Q: The target is small nuclear ribonucleoprotein G from leotiomyceta: MPQAQPELKKYLEKRVLVQLNGSRKVLGVLRGYDVYLNIVLEDAVEERSGGERIPIGMVVIRGNAVVMLEALDRIAGDDKGGR

The starting antibody Fv, numbered sequentially along each chain, is: VH: QVQLQQSGAELVKPGASVKLSCKASGYTFTSFFMYWVKQRPGQGLEWIGEIDSDGGKTNFNEKFKSKATLTVDKSSSTAYMQLSSLTSEDSAVYYCTRLESFGYWGQGTLVTVSA VL: DIQMTQSPASLSVSVGETVTITCRASENVRIYLAWYQQKQGKSPQLLVYATDYLGDGVPSRFSGSGSGTQYSLKINSLQSEDFGSYYCQHSYKNPWTFGGGTKLEIK

Structure prediction before any mutation:
């Protein structure tokens, strides 16, 4: 294995808050990702910079648009501190 | 599709112990914590504690640390809670739940402590 | 422990009215605030998580709001199936605690 990078595998099935470029946020369930960190979210809701929330269903987000990804649920098997 | 199926009602004597079960289906059991909640009749809800279903590590509300023991069986996707040294104050409905953003709950197990 | 003070303790209202239930935390709980509905004899069911996101399948007449130490659940155009008890709950730090509950009765 050529790399040591954050494991998105632990985020599968989790409800995640994704911060995008331009102060946009998407909340959804992580269903997939690839080596370029493109991600698939199910049941997604986009929060626009004005605070409006729009259901957007299943969406693919390009990895280069992602600023940060945060799980809203505790991750089992992760020995990092809880909230 | 997600289901948390809890064991049946218990009638037990003071001083005894009881072990409650919670069988999970419809999701990857080892990916999520399992939480336990107590509800006395006509009263509110109390968080007992949590268990990491992958490694079995636990955290408790200090109030329940000496009362409850939490375990999991990964092969059967089942969480357990043992309550020890039972008193009438332990008579309640006990829930297993995932809490958090999905909020799935078991149906509850009534425990009645009677002499 | 973070105390969750919920008001009112009970409420009797008519179908079609708008209801607001409040929850005050004794310290800042950030976004980690949820609302549950419990009907008589049933398990709690999630309404709102992370302050203002609706749980799966929850009708849009429910909404959450708040920040810091003050949080609210609003029910617009109340329906007969909305009667029951409502609880707020924080998941910010150990122990996670619930509010004392609000019993909603339909006239």
């Amino acid at each position: 294995m050529p790399q040591a990078q954050p494991e998105l595998k632990k985020y599968l099935e989790k409800r995640v808050l994704v911060q995008l470029n331009g102060s946009r946020k998407v909340l959804g369930v992580l269903r997939g990702y690839d080596v370029y960190l493109n991600i698939v979210l199910e049941d997604a809701v986009e929060e626009r910079s004005g605070g409006e929330r729009i259901p957007i269903g299943m969406v693919v987000i390009r990895g280069n648009a992602v600023v940060m990804l945060e799980a809203l649920d505790r991750i089992a098997g992760d020995d990092k501190g809880g909230r | 599709q997600v289901q948390l199926q809890q064991s049946g009602a218990e009638l037990v004597k003071p001083g005894a112990s009881v072990k409650l079960s919670c069988k999970a289906s419809g999701y990857t059991f080892t990916s999520f914590f399992m939480y336990w909640v107590k509800q006395r009749p006509g009263q509110g809800l109390e968080w007992i504690g949590e268990i990491d279903s992958d490694g079995g590590k636990t955290n408790f509300n200090e109030k329940f640390k000496s009362k409850a023991t939490l375990t999991v069986d990964k092969s059967s996707s089942t969480a357990y809670m043992q309550l020890s040294s039972l008193t009438s104050e332990d008579s309640a409905v006990y829930y297993c739940t995932r809490l958090e953003s999905f909020g799935y709950w078991g149906q509850g197990t009534l425990v009645t402590v009677s002499a | 422990d973070i105390q969750m003070t919920q008001s009112p303790a009970s409420l009797s209202v008519s179908v079609g009215e708008t209801v607001t239930i409040t929850c005050r935390a004794s310290e800042n709980v950030r976004i980690y605030l949820a609302w549950y509905q419990q009907k008589q004899g049933k398990s709690p069911q999630l309404l709102v998580y992370a302050t203002d996101y609706l749980g799966d399948g929850v009708p849009s007449r429910f909404s959450g709001s708040g920040s810091g130490t003050q949080y609210s659940l609003k029910i617009n155009s109340l329906q007969s199936e909305d009667f029951g008890s409502y609880y707020c709950q924080h998941s910010y730090k150990n122990p996670w605690t619930f509010g004392g509950g609000t019993k909603l009765e339909i006239k």

A: All structures and binding effects here are computed rather than measured, so they may be mistaken.

Q: What happens with heavy-chain Y27E, F32I and S101F?

A: Y27 grazes target E13, F32 rests against target E13 and K14, and S101 hydrogen-bonds to target R15 and D73. Replacing all three is predicted to make binding far worse. The complex cannot be modelled reliably, and no single replacement can be blamed.

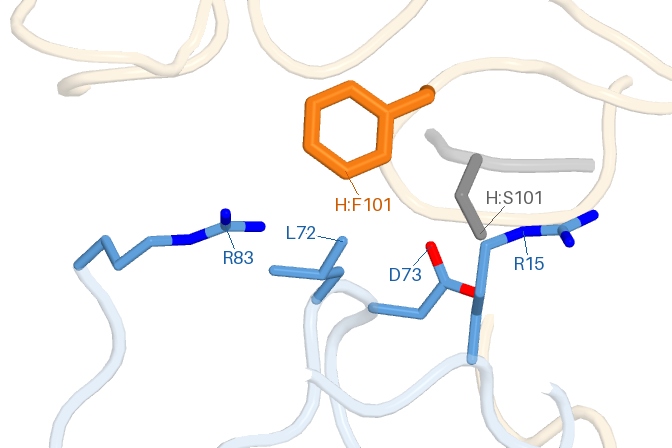
Heavy-chain S101F is overlaid on the earlier pose, with the old side chain gray, the new one orange, and target residues including R15 and D73 blue. Only one of the repeated predictions is pictured each time, with dashes for its possible hydrogen bonds; the text follows the consensus of the predictions, so the two can differ.

Q: What about heavy-chain S31R?

A: The serine's backbone hydrogen-bonds to target K14 and A76. Predicted binding is essentially unchanged, so the start remains the running best. Arginine adds a salt bridge to target E13 and hydrogen bonds to the target backbone at K9 and L12, but loses the A76 bond, perhaps an even trade.

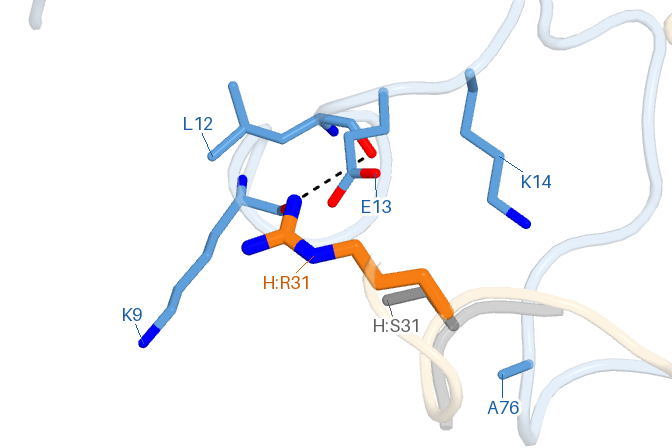
Heavy-chain S31R is shown with target K9, L12, E13, K14 and A76.

Q: And heavy-chain D52N and S53R with light-chain W96R?

A: Heavy-chain D52 touches target A76 and hydrogen-bonds to the target backbone at G77. S53 only brushes A76, as W96 does target R74 and R83. The variant is a large predicted loss and is dropped. With no dependable pose, the cause stays unclear.

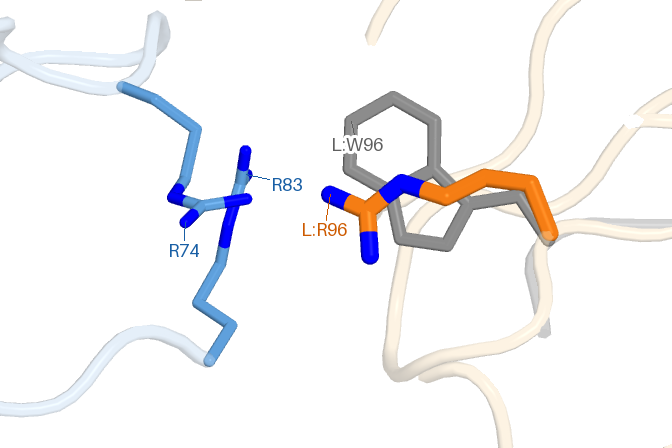
Light-chain W96R is overlaid on the earlier pose beside target R74 and R83.

Q: How does heavy-chain E100N fare with light-chain S91D?

A: E100 lies near the like-charged target D73, hydrogen-bonds to the backbone of target R74 and forms a salt bridge with target R83, which S91 scarcely reaches. The pair is computed to be about neutral and is not kept. N100 touches only D73, while D91 takes over the R83 salt bridge, which may compensate.

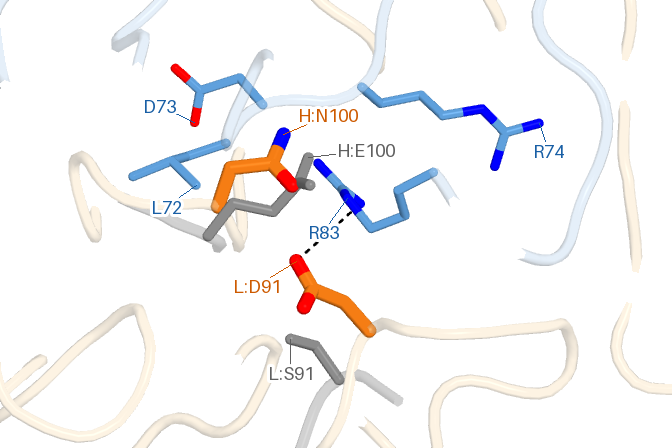
Heavy-chain E100N and light-chain S91D appear with target D73, R74 and R83.

Q: What do light-chain Y32F and Y53R do?

A: Y32 leans on target R83, while Y53 lies against target L27 and R53 and hydrogen-bonds to target E47. This variant is expected to be a much weaker binder and is set aside. Its placement is uncertain, so repulsion between the new arginine and target R53 is only a guess.

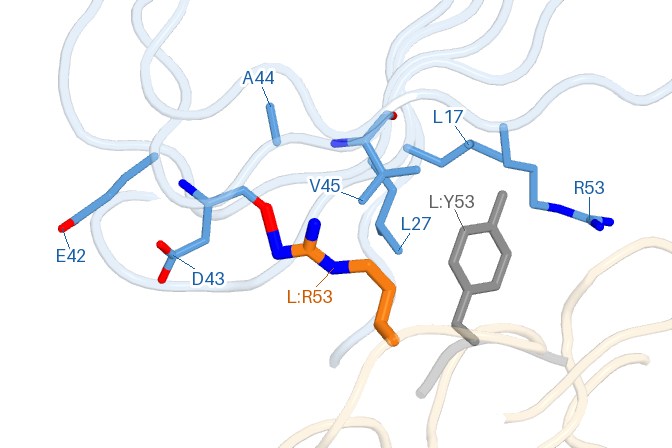
Light-chain Y53R is shown among target residues including L17, L27 and R53.

Q: What about heavy-chain F33V and D52W with light-chain Y32N?

A: F33 covers target R74 and A76, heavy-chain D52 meets target A76 and G77, and Y32 touches target R83. The combination is computed to be unfavorable and is discarded. W52 reaches target R74, D78 and D79, but V33 loses A76, N32 has no stable partner, and heavy-chain E100 loses its salt bridge. The tryptophan's contacts probably cannot make up for these losses.

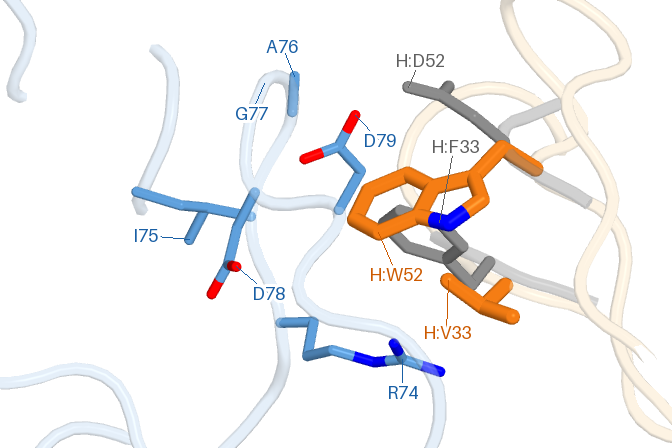
Heavy-chain D52W and F33V appear along target residues R74 through D79.

Q: And heavy-chain T30M and S101K with light-chain S91E?

A: T30 and S91 just skim target A76 and R83, respectively, whereas S101 links target R15 and D73. Binding is predicted to be far worse, and no trustworthy pose emerges to show why. The running best stands.

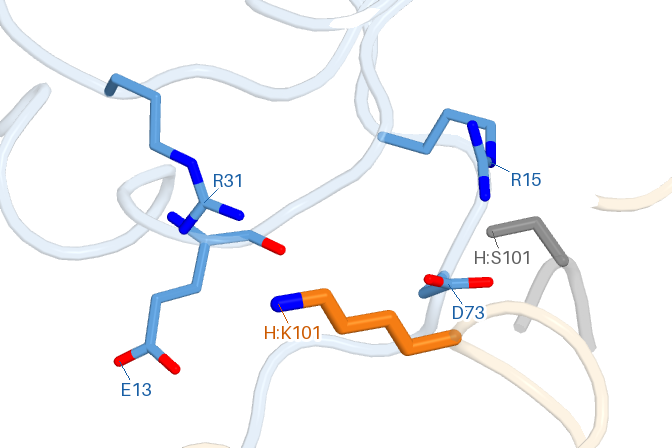
Heavy-chain S101K is overlaid on the earlier pose near target E13, R15 and D73.

Q: What does heavy-chain S101K do alone?

A: It removes the hydroxyl that bonds to target R15 and D73. That is enough for a large predicted loss, so serine stays. Again the pose is unresolved, but lysine is probably too long for this spot and would bring positive charge near R15.

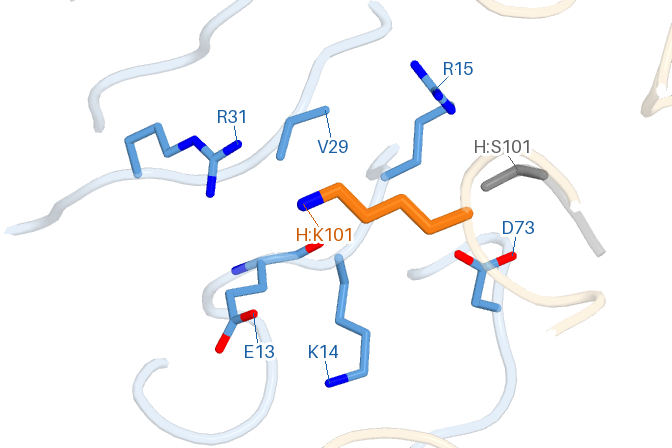
Heavy-chain S101K is overlaid on the earlier pose with target R15, V29 and D73.

Q: What about heavy-chain E100D?

A: The glutamate engages target R74 and R83 while sitting beside the acidic target D73. This variant is predicted to bind better and becomes the running best. The shorter aspartate remains near D73 and gives up the R74 and R83 contacts, while heavy-chain T28 loses its hydrogen bond to target E13. The contacts do not explain the improvement.

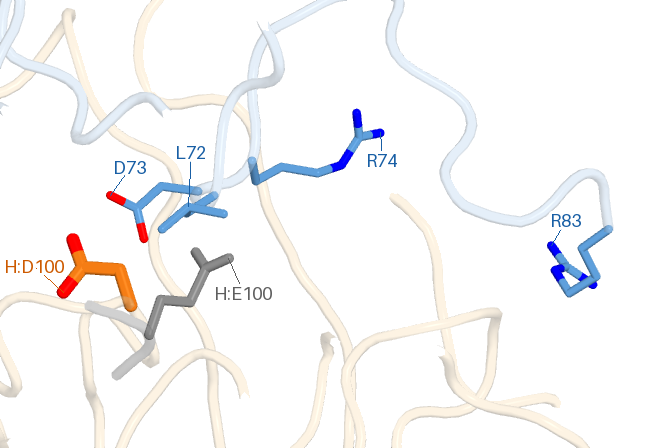
Heavy-chain E100D is shown with target L72, D73, R74 and R83.

Q: With D100 in place, how does heavy-chain F33L fare?

A: F33 now lies across target R74, I75 and A76. The replacement makes little predicted difference and is not carried forward. Leucine still touches R74 and A76, suggesting that another sizeable hydrophobic side chain can do the ring's job.

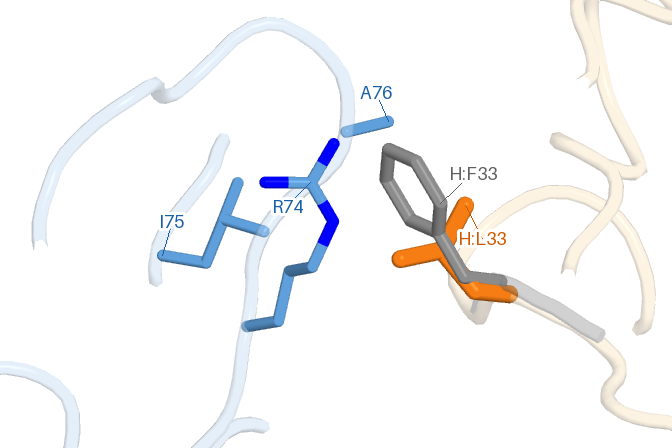
Heavy-chain F33L appears beside target R74, I75 and A76.

Q: And heavy-chain D100H with light-chain Y32D?

A: D100 sits against target D73, and Y32 now hydrogen-bonds to target E70. The pair is computed to be strongly unfavorable and is dropped. H100 still meets D73, but D32 loses the E70 bond and hardly reaches target R83. An acid may be poorly suited near E70, though the histidine could also contribute.

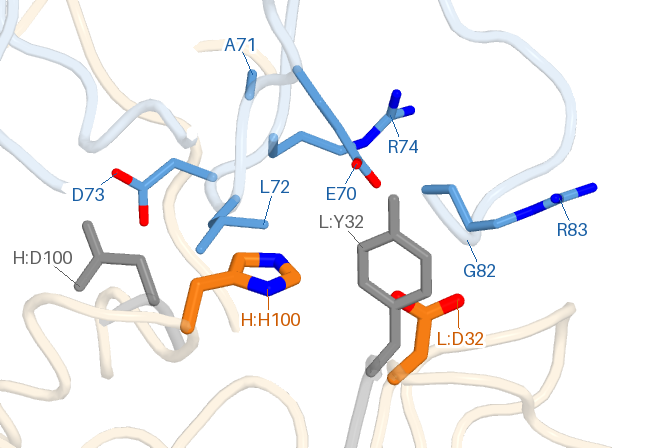
Heavy-chain D100H and light-chain Y32D are shown with target E70, D73 and R83.

Q: What comes of heavy-chain S31R and F32H with light-chain W96L?

A: S31 hydrogen-bonds to target E13 and K14, F32 rests on both, and W96 has no lasting contact. The result is a predicted gain, and all three replacements join the running best. R31 forms a salt bridge with E13, H32 hydrogen-bonds to it, and L96 grazes target K80. Better polar pairing around E13 may help, but S31R alone was neutral earlier, and no one replacement can take the credit.

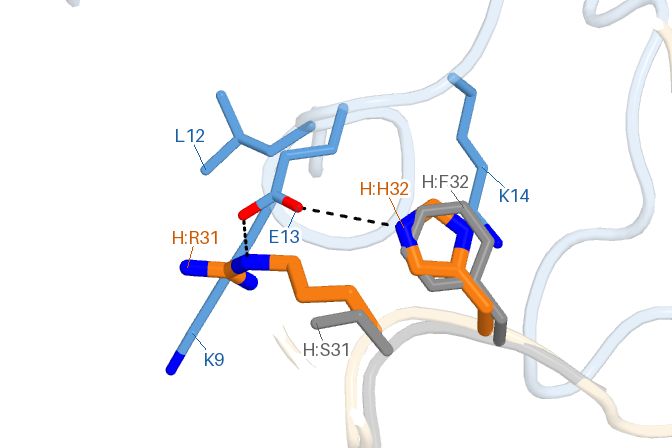
Heavy-chain S31R and F32H appear with target L12, E13 and K14.

Q: What about light-chain R30K, Y49R and A50T?

A: R30 forms a salt bridge with target E70. The framework residue Y49 hydrogen-bonds to target R15 and touches target L27 and L72, and A50 also meets L72. A much weaker binder is expected, so none is kept. The pose shifts, K30 loses E70, and R49 only brushes R15, though T50 retains L72. Swapping a ring for positive charge beside R15 plausibly contributes.

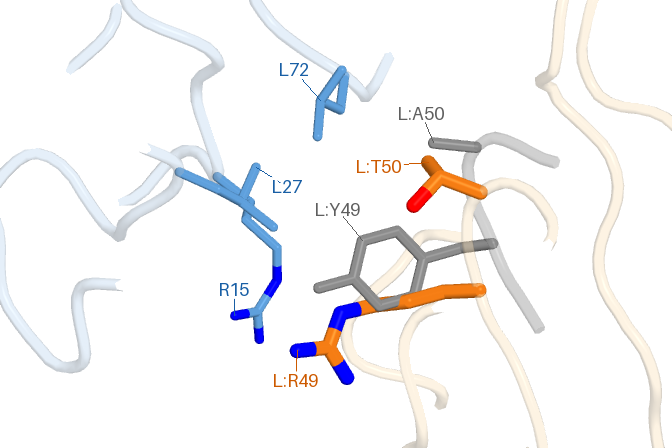
Light-chain Y49R and A50T are shown with target R15, L27 and L72.

Q: And heavy-chain D54E with light-chain V29I?

A: Neither original residue touches the target consistently. The pair is computed to be favorable and enters the running best. The new side chains make no stable contact either, but light-chain S91 gains contacts with target R83 and light-chain N94 with target G81, while light-chain Y49 loses target L72. The benefit is presumably indirect.

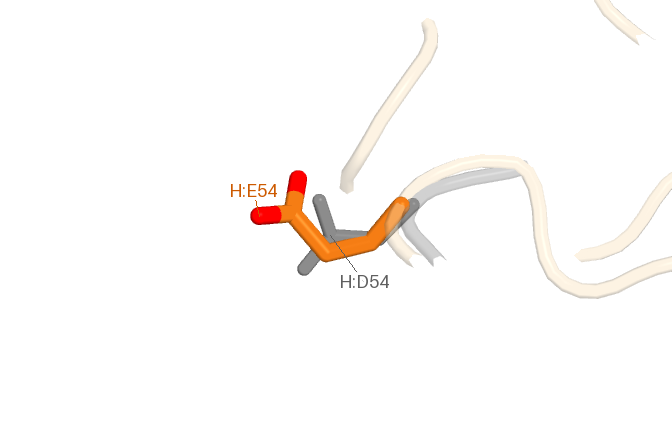
Heavy-chain D54E is shown with no target residue near enough to draw.

Q: How do heavy-chain R31L and S101L fare with light-chain Y53R?

A: Heavy-chain R31 pairs with target E13, S101 bonds to target R15 and D73, and Y53 contacts target L27, E47 and R53. The variant is predicted to bind far worse and is not adopted. L31 lacks the salt bridge, and L101 keeps packing and backbone bonds but lacks the hydroxyl's hydrogen bonds. The new light-chain arginine pairs with E47 yet sits near the like-charged target R53. Lost polar contacts and repulsion may both matter.

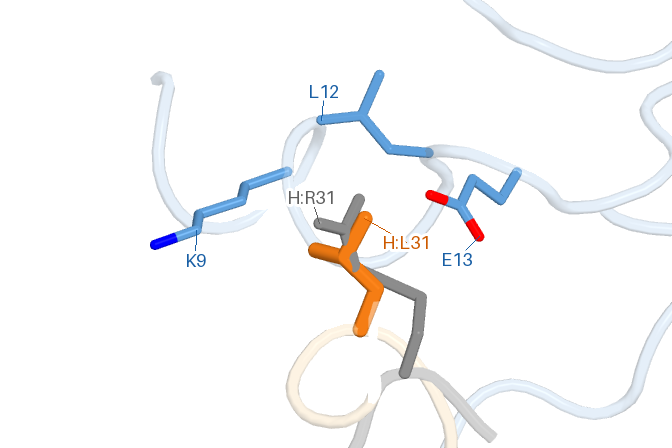
Heavy-chain R31L appears beside target K9, L12 and E13.

Q: Which design is best overall?

A: It carries heavy-chain S31R, F32H, D54E and E100D with light-chain V29I and W96L. It is predicted to bind far better than the start, with a confidently modelled interface: VH: QVQLQQSGAELVKPGASVKLSCKASGYTFTRHFMYWVKQRPGQGLEWIGEIDSEGGKTNFNEKFKSKATLTVDKSSSTAYMQLSSLTSEDSAVYYCTRLDSFGYWGQGTLVTVSA VL: DIQMTQSPASLSVSVGETVTITCRASENIRIYLAWYQQKQGKSPQLLVYATDYLGDGVPSRFSGSGSGTQYSLKINSLQSEDFGSYYCQHSYKNPLTFGGGTKLEIK

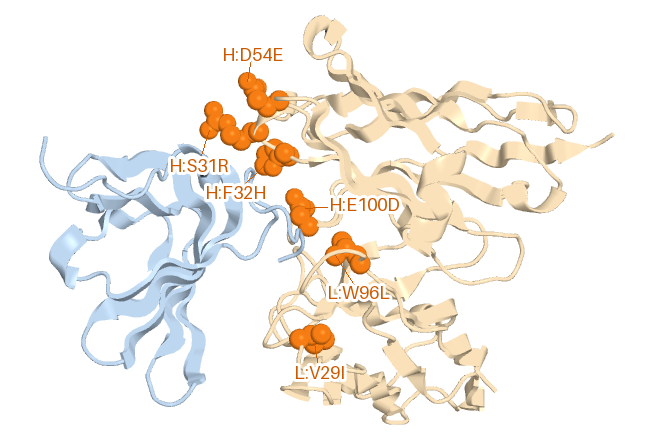
The whole complex shows the target in pale blue, the binder in pale orange, and side chains that differ from the start as orange spheres.

Q: What does this target want from a binder?

A: The predictions favor a small hydrogen-bonding residue at heavy-chain 101, linking target R15 and D73. They also favor aspartate over glutamate at heavy-chain 100, and accept either phenylalanine or leucine at heavy-chain 33, against target R74 and A76.

Elsewhere, the best model meets charged target residues with complementary partners. Heavy-chain T28, R31 and H32 surround target E13 and K14. Salt bridges join heavy-chain E50 and K57 to target R74 and D79, and light-chain R30 and D52 to target E70 and R53. Light-chain tyrosines Y32, Y49 and Y53 combine packing with hydrogen bonds to target E70, R15 and E47, respectively, while heavy-chain F102 covers target R15 and V29.

The clearest thing to avoid is a bulky residue at heavy-chain 101: every variant with one is a large predicted loss, although only lysine is tested alone. The predictions also favor keeping those three tyrosines and avoiding new positive charge beside target R15 or R53, though the tyrosine evidence comes entirely from combined replacements.